# Fitting a nanobody to a luciferase family protein

The starting design is a nanobody (VHH) modelled against a luciferase family protein from Nonomuraea, possibly a single domain of it. Every structure here is computed, and every effect comes from a prediction about the interface rather than a measurement.

Target sequence: MASPQSASLERRASSLGQAVRHLQSWPSLTLIPTAAGAVFTSDGHEIVRLTGRSTARLHLTGPVIERLENALNACTHLDPESERGWVAISVETPLDLELFLALVSVAIKANDR

Starting nanobody: QVQLVESGGGLVQAGGSLRLSCAASGSISSISIMGWYRQAPGKQREVVATSIKEIGDVYADSVKGRFTISRDNDKNTVDLQMNNLKPEDTADYYCRANVETSRRTSETYWGQGTQVTVSS

Predicted complex (target, then binder):
């Protein structure tokens, strides 16, 4: 079966790019350029680090990671980070996009203490 | 391995415009992030704008609405259109590129800088 490769040559935002557009409309988040790329902050707390085209880093915090360990382990494209409280997440599909947005909401609340 | 060459700096009156250009050359497979930094005399270097491939462009608050970053992924170039220039935009402007080497690592490359002077 031939795929629609000709349509895929059109410039389309990646799934992470679409997620970033959603996040830019969230009043609690501010997008700031950084040396490594960009970061979304909430009340001065870094929430999402953007350092590549398909992978983002998310500040879930230690307690949230512990509480959600089984659910996070079941997710594809999630990797632990050496920096405590952070996870890397690949956002490549529409389902990844939906999961990512949900996790950003969790991260905002976790950092709002 | 990768070299960045900036051009387009110079002297301009307040309210004027300049376009900076940065071209990457050398042994590169893909550059995911390109952007511009600046450093004014006696001040710390700051990020002006960053273009992240397939994600978007991000600007410092001080330049939003006046500066536009544009990227050509086929030529590995990034330009900075600077409009309505102000004396506080006077600085050395540096191009930067980040190349992802793995999911968690990248290499950073810097240009030599191009000077922009905005006279009142």
């Amino acid at each position: 079966m031939a795929s629609p490769q000709s349509a895929s040559l059109e410039r389309r935002a990646s799934s992470l790019g679409q997620a970033v557009r959603h996040l830019q409309s969230w009043p609690s988040l501010t997008l700031i350029p950084t040396a490594a790329g960009a970061v979304f902050t909430s009340d001065g707390h870094e929430i999402v680090r953007l350092t590549g085209r398909s992978t983002a880093r998310l500040h879930l915090t230690g307690p949230v990671i512990e509480r959600l360990e089984n659910a996070l382990n079941a997710c594809t494209h999630l990797d632990p980070e050496s920096e405590r409280g952070w996870v890397a997440i690949s956002v490549e599909t529409p389902l990844d996009l939906e999961l990512f947005l949900a996790l950003v909401s969790v991260a905002i609340k976790a950092n709002d203490r | 391995q990768v070299q960045l060459v900036e051009s387009g700096g110079g002297l301009v009156q307040a309210g004027g415009s300049l376009r900076l250009s940065c071209a990457a050359s050398g042994s590169i497979s893909s550059i995911s992030i390109m952007g511009w930094y600046r450093q004014a005399p006696g001040k710390q270097r700051e990020v002006v704008a960053t273009s992240i491939k397939e994600i978007g462009d991000v600007y410092a608050d001080s330049v939003k609405g006046r500066f536009t970053i544009s990227r050509d992924n086929d030529k590995n170039t990034v330009d900075l259109q600077m409009n309505n220039l102000k004396p506080e935009d006077t600085a050395d402007y540096y191009c930067r590129a980040n190349v992802e080497t793995s999911r968690r690592t990248s290499e950073t490359y810097w240009g030599q800088g191009t000077q922009v002077t905005v006279s009142s």

Numbering runs sequentially along each chain, without an antibody scheme, and all substitutions are in the binder.

The nanobody leans mainly on CDR2. Its T50 and I52 rest on target G37, I55 reaches R53 and the helix residues L16 and V20 of the target, and V58 covers target L31, I32, P33 and A38. Framework residues Y37 and V47 join R96 of CDR3 around target A35. Salt bridges link binder E54 to target R53 and binder R103 to target D79.

## CDR2 and its neighbours

Where does I55→V belong: stronger binder, weaker binder, or no change? It is predicted to be a stronger binder. The isoleucine in CDR2 touches target L16, V20 and R53, whereas valine keeps V20 and meets target L50. Valine is just as branched but one carbon shorter, which may let it sit more comfortably beside the helix. This variant becomes the incumbent, the best design so far and the basis for the next step.

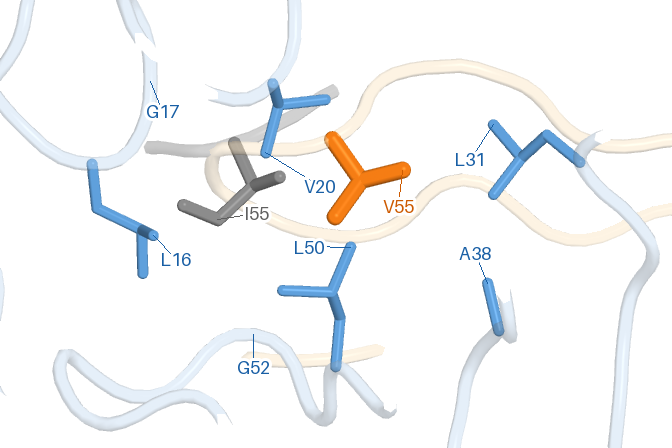
I55→V is shown with the old side chain gray, the new one orange, and target residues including L16, V20 and L50 blue. These views use one predicted model apiece and draw its polar contacts as dashes; the description keeps to bonds found in a majority of the models.

Is the I33→A/E100→D variant expected to hold onto the target as well as before? No, far less well. In the incumbent, I33 of CDR1 lies against target T51, and E100 of CDR3 forms a salt bridge with target R53. The variant cannot be placed reliably and is dropped. Both side chains get shorter and may fall short of their partners, but their effects cannot be separated.

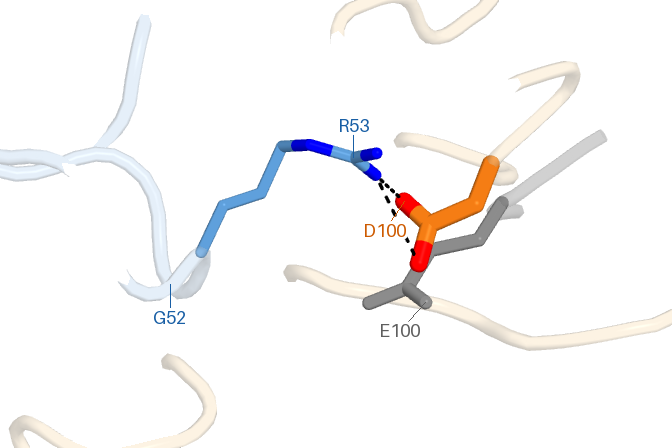
E100→D is shown beside target G52 and R53.

Could I52→F weaken the interaction with the target? Yes, the prediction is a much weaker one. Binder I52 lies over target G37 and A38, where the surface is mostly backbone. With phenylalanine no dependable binding arrangement emerges, perhaps because a rigid ring is too bulky for so close an approach. Isoleucine stays.

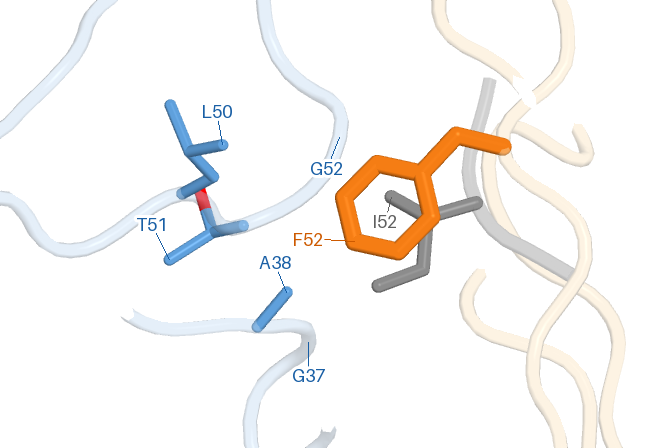
I52→F appears with target G37, A38, L50, T51 and G52.

Should V55→I/E100→D be sorted as stronger, weaker or unchanged? Predicted binding is weaker, so the incumbent stands. Its V55 touches target V20 and L50 and its E100 pairs with target R53, while the variant's placement is too uncertain to read. Step 1 already favors valine over isoleucine, so the loss cannot simply be blamed on the shorter acid.

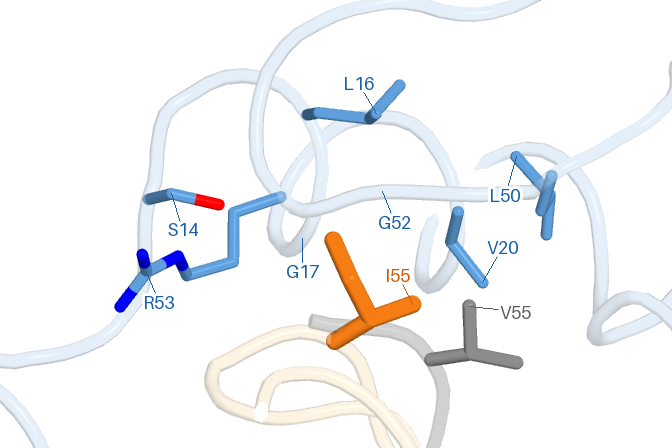
V55→I is drawn among target residues including L16, V20, L50 and R53.

Does the I52→H/V58→L variant grip the target as well as the incumbent? No, its computed grip is far poorer, and it is set aside. Before the change, binder I52 covers target G37 and A38, and binder V58 lies along the target strand from L31 to P33. Afterwards there is no trustworthy model of the complex. Either the polar histidine ring or the longer leucine could spoil the fit.

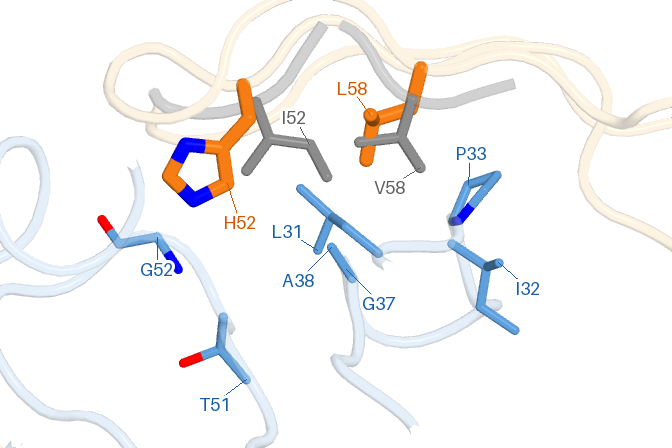
I52→H/V58→L is shown with target residues including L31, I32, P33, G37 and A38.

## Along CDR3

Could S106→L loosen the interaction? Yes, it is predicted to do so. Binder S106 makes a hydrogen bond to target R53, whereas leucine only grazes that residue. Losing the hydroxyl probably costs the arginine a polar partner, with little hydrophobic contact in return. Serine is kept.

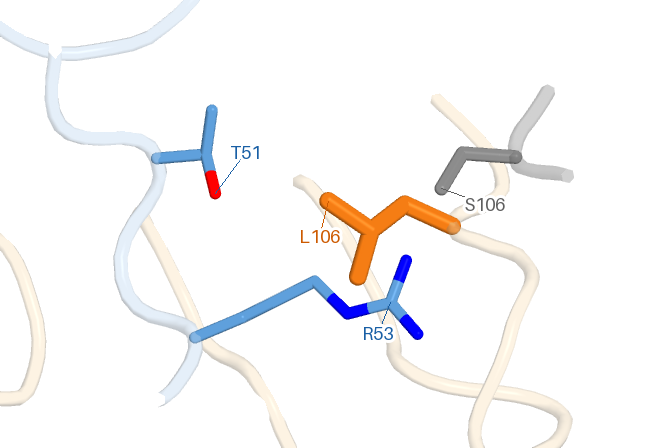
S106→L is shown near target T51 and R53.

Which bin fits T108→D: stronger, weaker or no change? The prediction is stronger binding. Neither threonine nor aspartate keeps up any contact with the target, so the contacts do not explain the gain. D108 joins the incumbent.

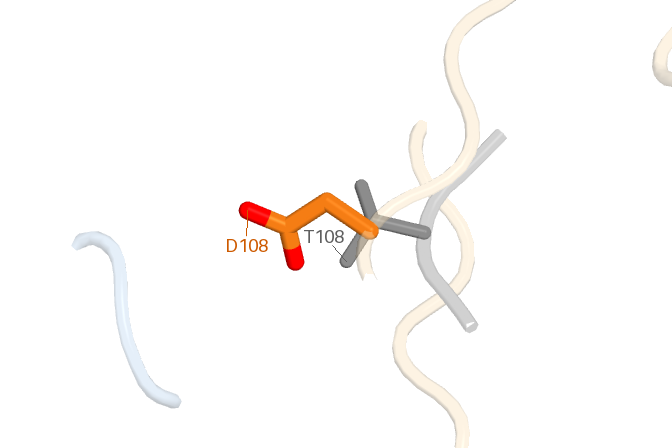
T108→D is shown with no target residue near enough to draw.

## CDR2 at the target's strands, and the CDR3 edge

Does the T50→Y variant still hold on as well? No, it is modelled as holding less well and is discarded. Binder T50 sits against target G37 and hydrogen bonds to its backbone. With tyrosine the nanobody docks differently, and the new side chain meets target C75. The likely reading is that the original site has no room for a large aromatic ring.

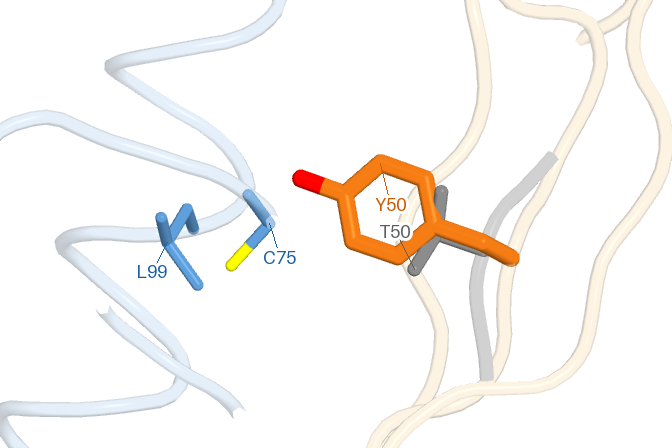
T50→Y is shown with target C75 and L99, with the old binder laid onto the new pose.

Could I52→F weaken the interaction now that the binder carries D108? Yes, predicted binding falls again, though less severely. Isoleucine touches target G37, L50 and G52, while phenylalanine touches G37, A38 and L50 as the nanobody shifts. Binder S32 and R96 gain hydrogen bonds to the target backbone at G52 and A36 respectively, and binder I33 reaches target G52. However, binder T50 stops resting on target G37, and binder E54 loses its hydrogen bonds with target S14. The ring seems to fit only by displacing its neighbours, and it is not kept.

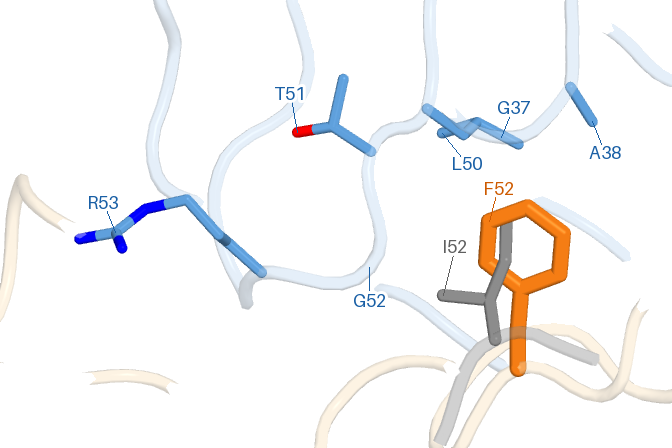
I52→F is drawn with target G37, A38 and L50 through R53.

Does R104→K make a stronger binder, a weaker one, or neither? Neither, since computed binding is about the same. R104 in CDR3 donates a hydrogen bond to the backbone of target P80, and lysine finds no lasting partner. That bond apparently contributes little. The incumbent retains arginine.

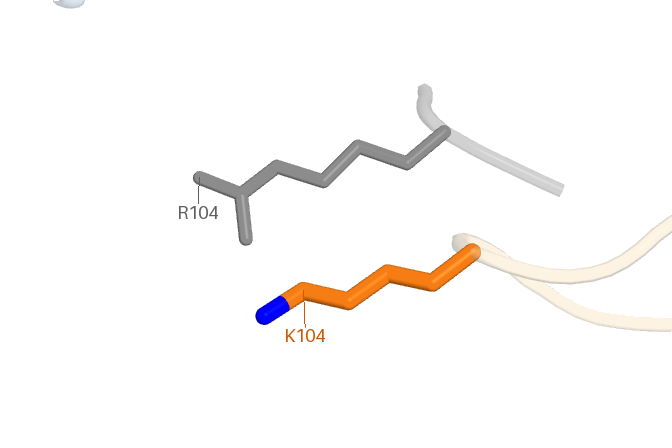
R104→K is shown with the old binder laid onto the new pose and no target residue close enough to draw.

## CDR1 and CDR2, from the target's helix to its strands

Does S29→F/K53→P/Y59→L hold onto the target as well as before? Yes, and by prediction even better. Binder position 29 has no regular target contact with either side chain, and position 59 only brushes target P33 in both. Proline, however, settles against target R53, which the lysine hardly reached. Binder T50 also gains contact with target P33, while binder Y37 lets go of target A35 and binder V47 of target T34. Removing a positive charge near an arginine and stiffening the loop may both help, but no variant tests the proline alone. All three substitutions carry forward.

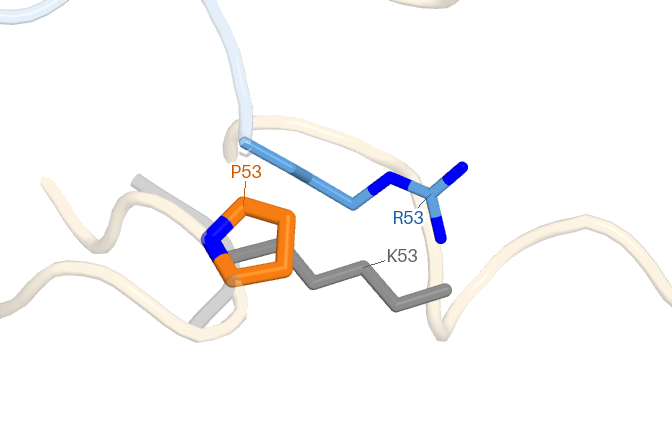
K53→P is shown beside target R53.

Could G56→A weaken the interaction? That is unlikely, as it is expected to strengthen it. Glycine makes no persistent contact, and alanine's methyl group lightly touches target V20. So faint a contact may not be the whole reason, since alanine also limits backbone freedom and could steady CDR2. The incumbent now includes A56.

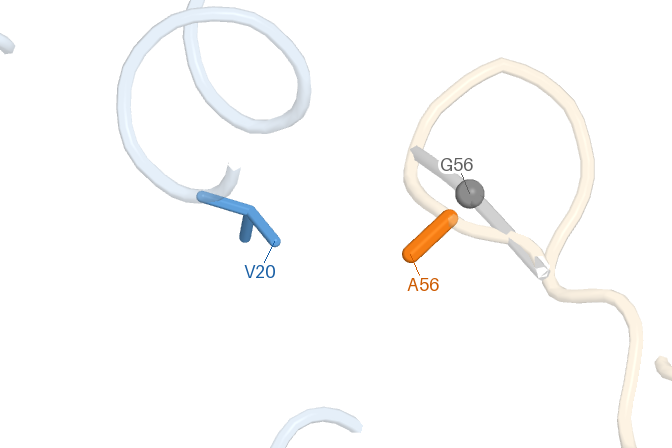
G56→A is shown with target V20.

Is I33→V/I52→R best classed as stronger, weaker or unchanged? It is predicted to be much weaker and goes no further. In the incumbent, I33 touches target G37 and T51, and I52 touches target G37 and L50. The variant has no convincing docked position. A long, charged arginine looks ill suited to this nonpolar spot near target R53, although trimming binder I33 may also contribute.

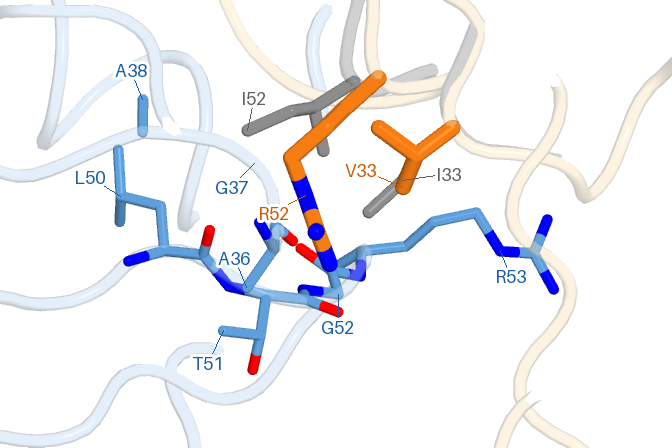
I33→V/I52→R is laid onto the earlier design's pose, with target residues including G37, L50, T51 and R53.

Does the V55→L variant keep its hold on the target? No, the modelled hold is far weaker. Valine here contacts target L16, G17, V20 and R53. Leucine keeps L16 and V20 but trades G17 and R53 for target L50. Since isoleucine also trails valine, the extra carbon may keep the loop from nestling against the helix. Valine remains.

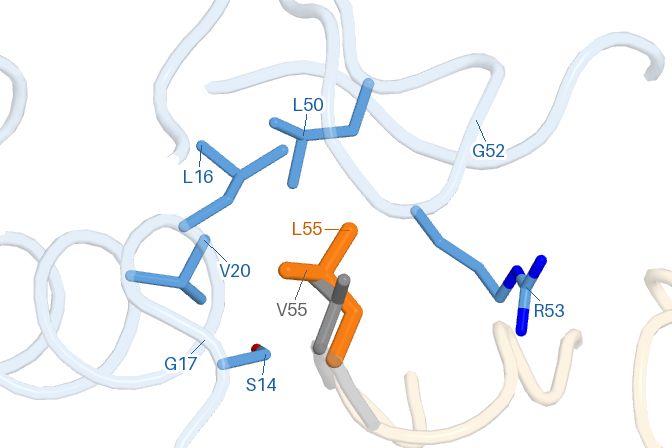
V55→L appears among target residues including L16, G17, V20, L50 and R53.

Might V55→P/V58→I/R96→Y weaken the interaction? Yes, a large loss is predicted, and none of these substitutions is kept. They disturb binder V55 on the target helix, binder V58 on target L31, I32, P33 and A38, and the hydrogen bond from binder R96 to the backbone of target A35. The new contacts cannot be assigned with confidence. A constrained loop, extra bulk on the strand or the missing arginine could each be responsible.

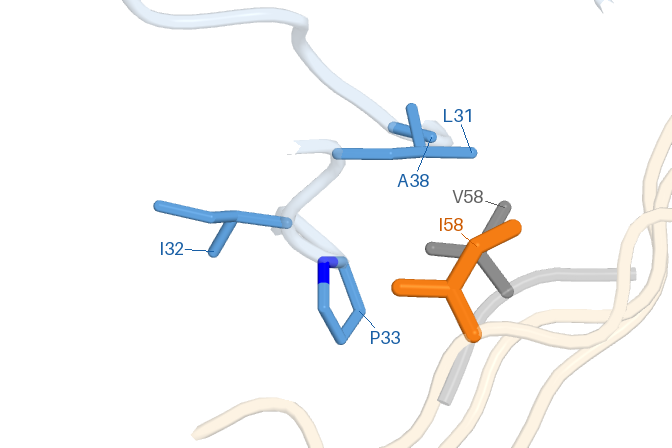
V58→I is shown against target L31, I32, P33 and A38.

Where does T50→I/I52→V fall: stronger, weaker or no change? It is computed to bind more strongly. Isoleucine at binder position 50 gives up threonine's hydrogen bond to target G37 but still rests on that residue and on target P33. Valine at 52 keeps target L50 and releases G37. Binder Y37 regains its hydrogen bond and packing with target A35, and binder V47 returns to target T34, while binder V58 leaves target A38. One side chain growing as its neighbour shrinks may reseat the nanobody, though neither can be credited alone. The pair enters the incumbent.

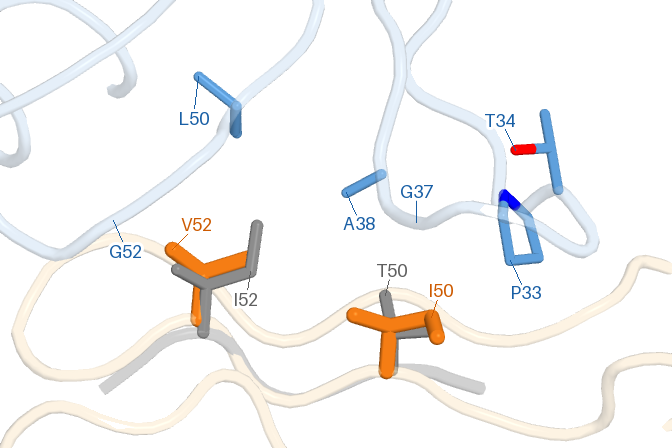
T50→I/I52→V is drawn with target residues including P33, T34, G37 and L50.

Does the V52→G variant hold on as well as before? No, it is expected to hold far less well. Binder V52 leans on target L50, and with glycine in its place no reliable complex is found. Removing the side chain probably leaves a gap and makes the loop more flexible. Valine is retained.

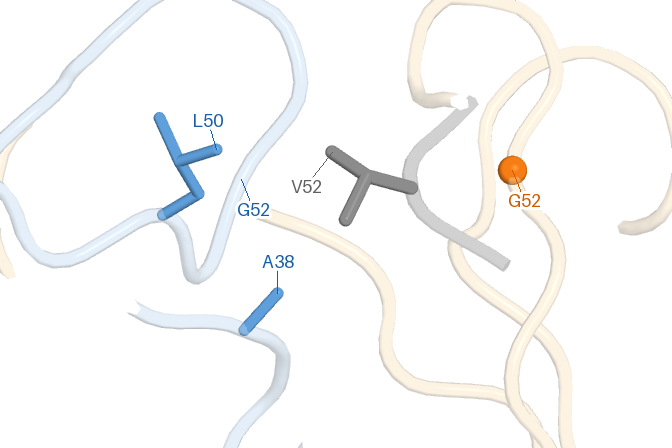
V52→G is shown with the target's A38, L50 and G52.

## The whole interface

The best design overall comes from step 16 and carries S29→F/T50→I/I52→V/K53→P/I55→V/G56→A/Y59→L/T108→D. It is predicted to bind far better than the start, and its interface is modelled with confidence.

Final nanobody: QVQLVESGGGLVQAGGSLRLSCAASGSIFSISIMGWYRQAPGKQREVVAISVPEVADVLADSVKGRFTISRDNDKNTVDLQMNNLKPEDTADYYCRANVETSRRTSEDYWGQGTQVTVSS

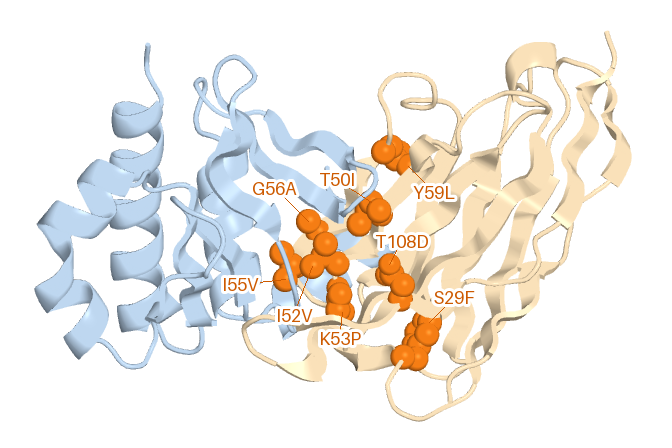
The whole final complex is shown with the target pale blue, the binder pale orange, and side chains that differ from the start as orange spheres.

The predictions favor a CDR2 of compact, nonpolar side chains: I50 on target P33 and G37, V52 on target L50, V55 against the helix at target L16, G17 and V20, and V58 along target L31 to P33. They also prefer alanine to glycine at binder position 56 and, for no evident structural reason, aspartate at 108.

Around this core, the favored design meets target R53 with I31, P53 and the acidic E54. Binder Y37 and R96 hydrogen bond to the target backbone at A35, binder E100 does the same with target T51 and T55, and binder R104 pairs with target D79. Most of these surrounding residues are never varied alone, so their individual worth is uncertain.

The predictions argue against a large aromatic ring at binder position 50 or 52, glycine at 52, leucine or isoleucine at 55, and leucine in place of S106. Variants with histidine or arginine at 52, or aspartate at 100, also fare poorly, though always alongside another substitution. In the CDR2 core, this target appears to want side chains just large enough to cover its surface without crowding it.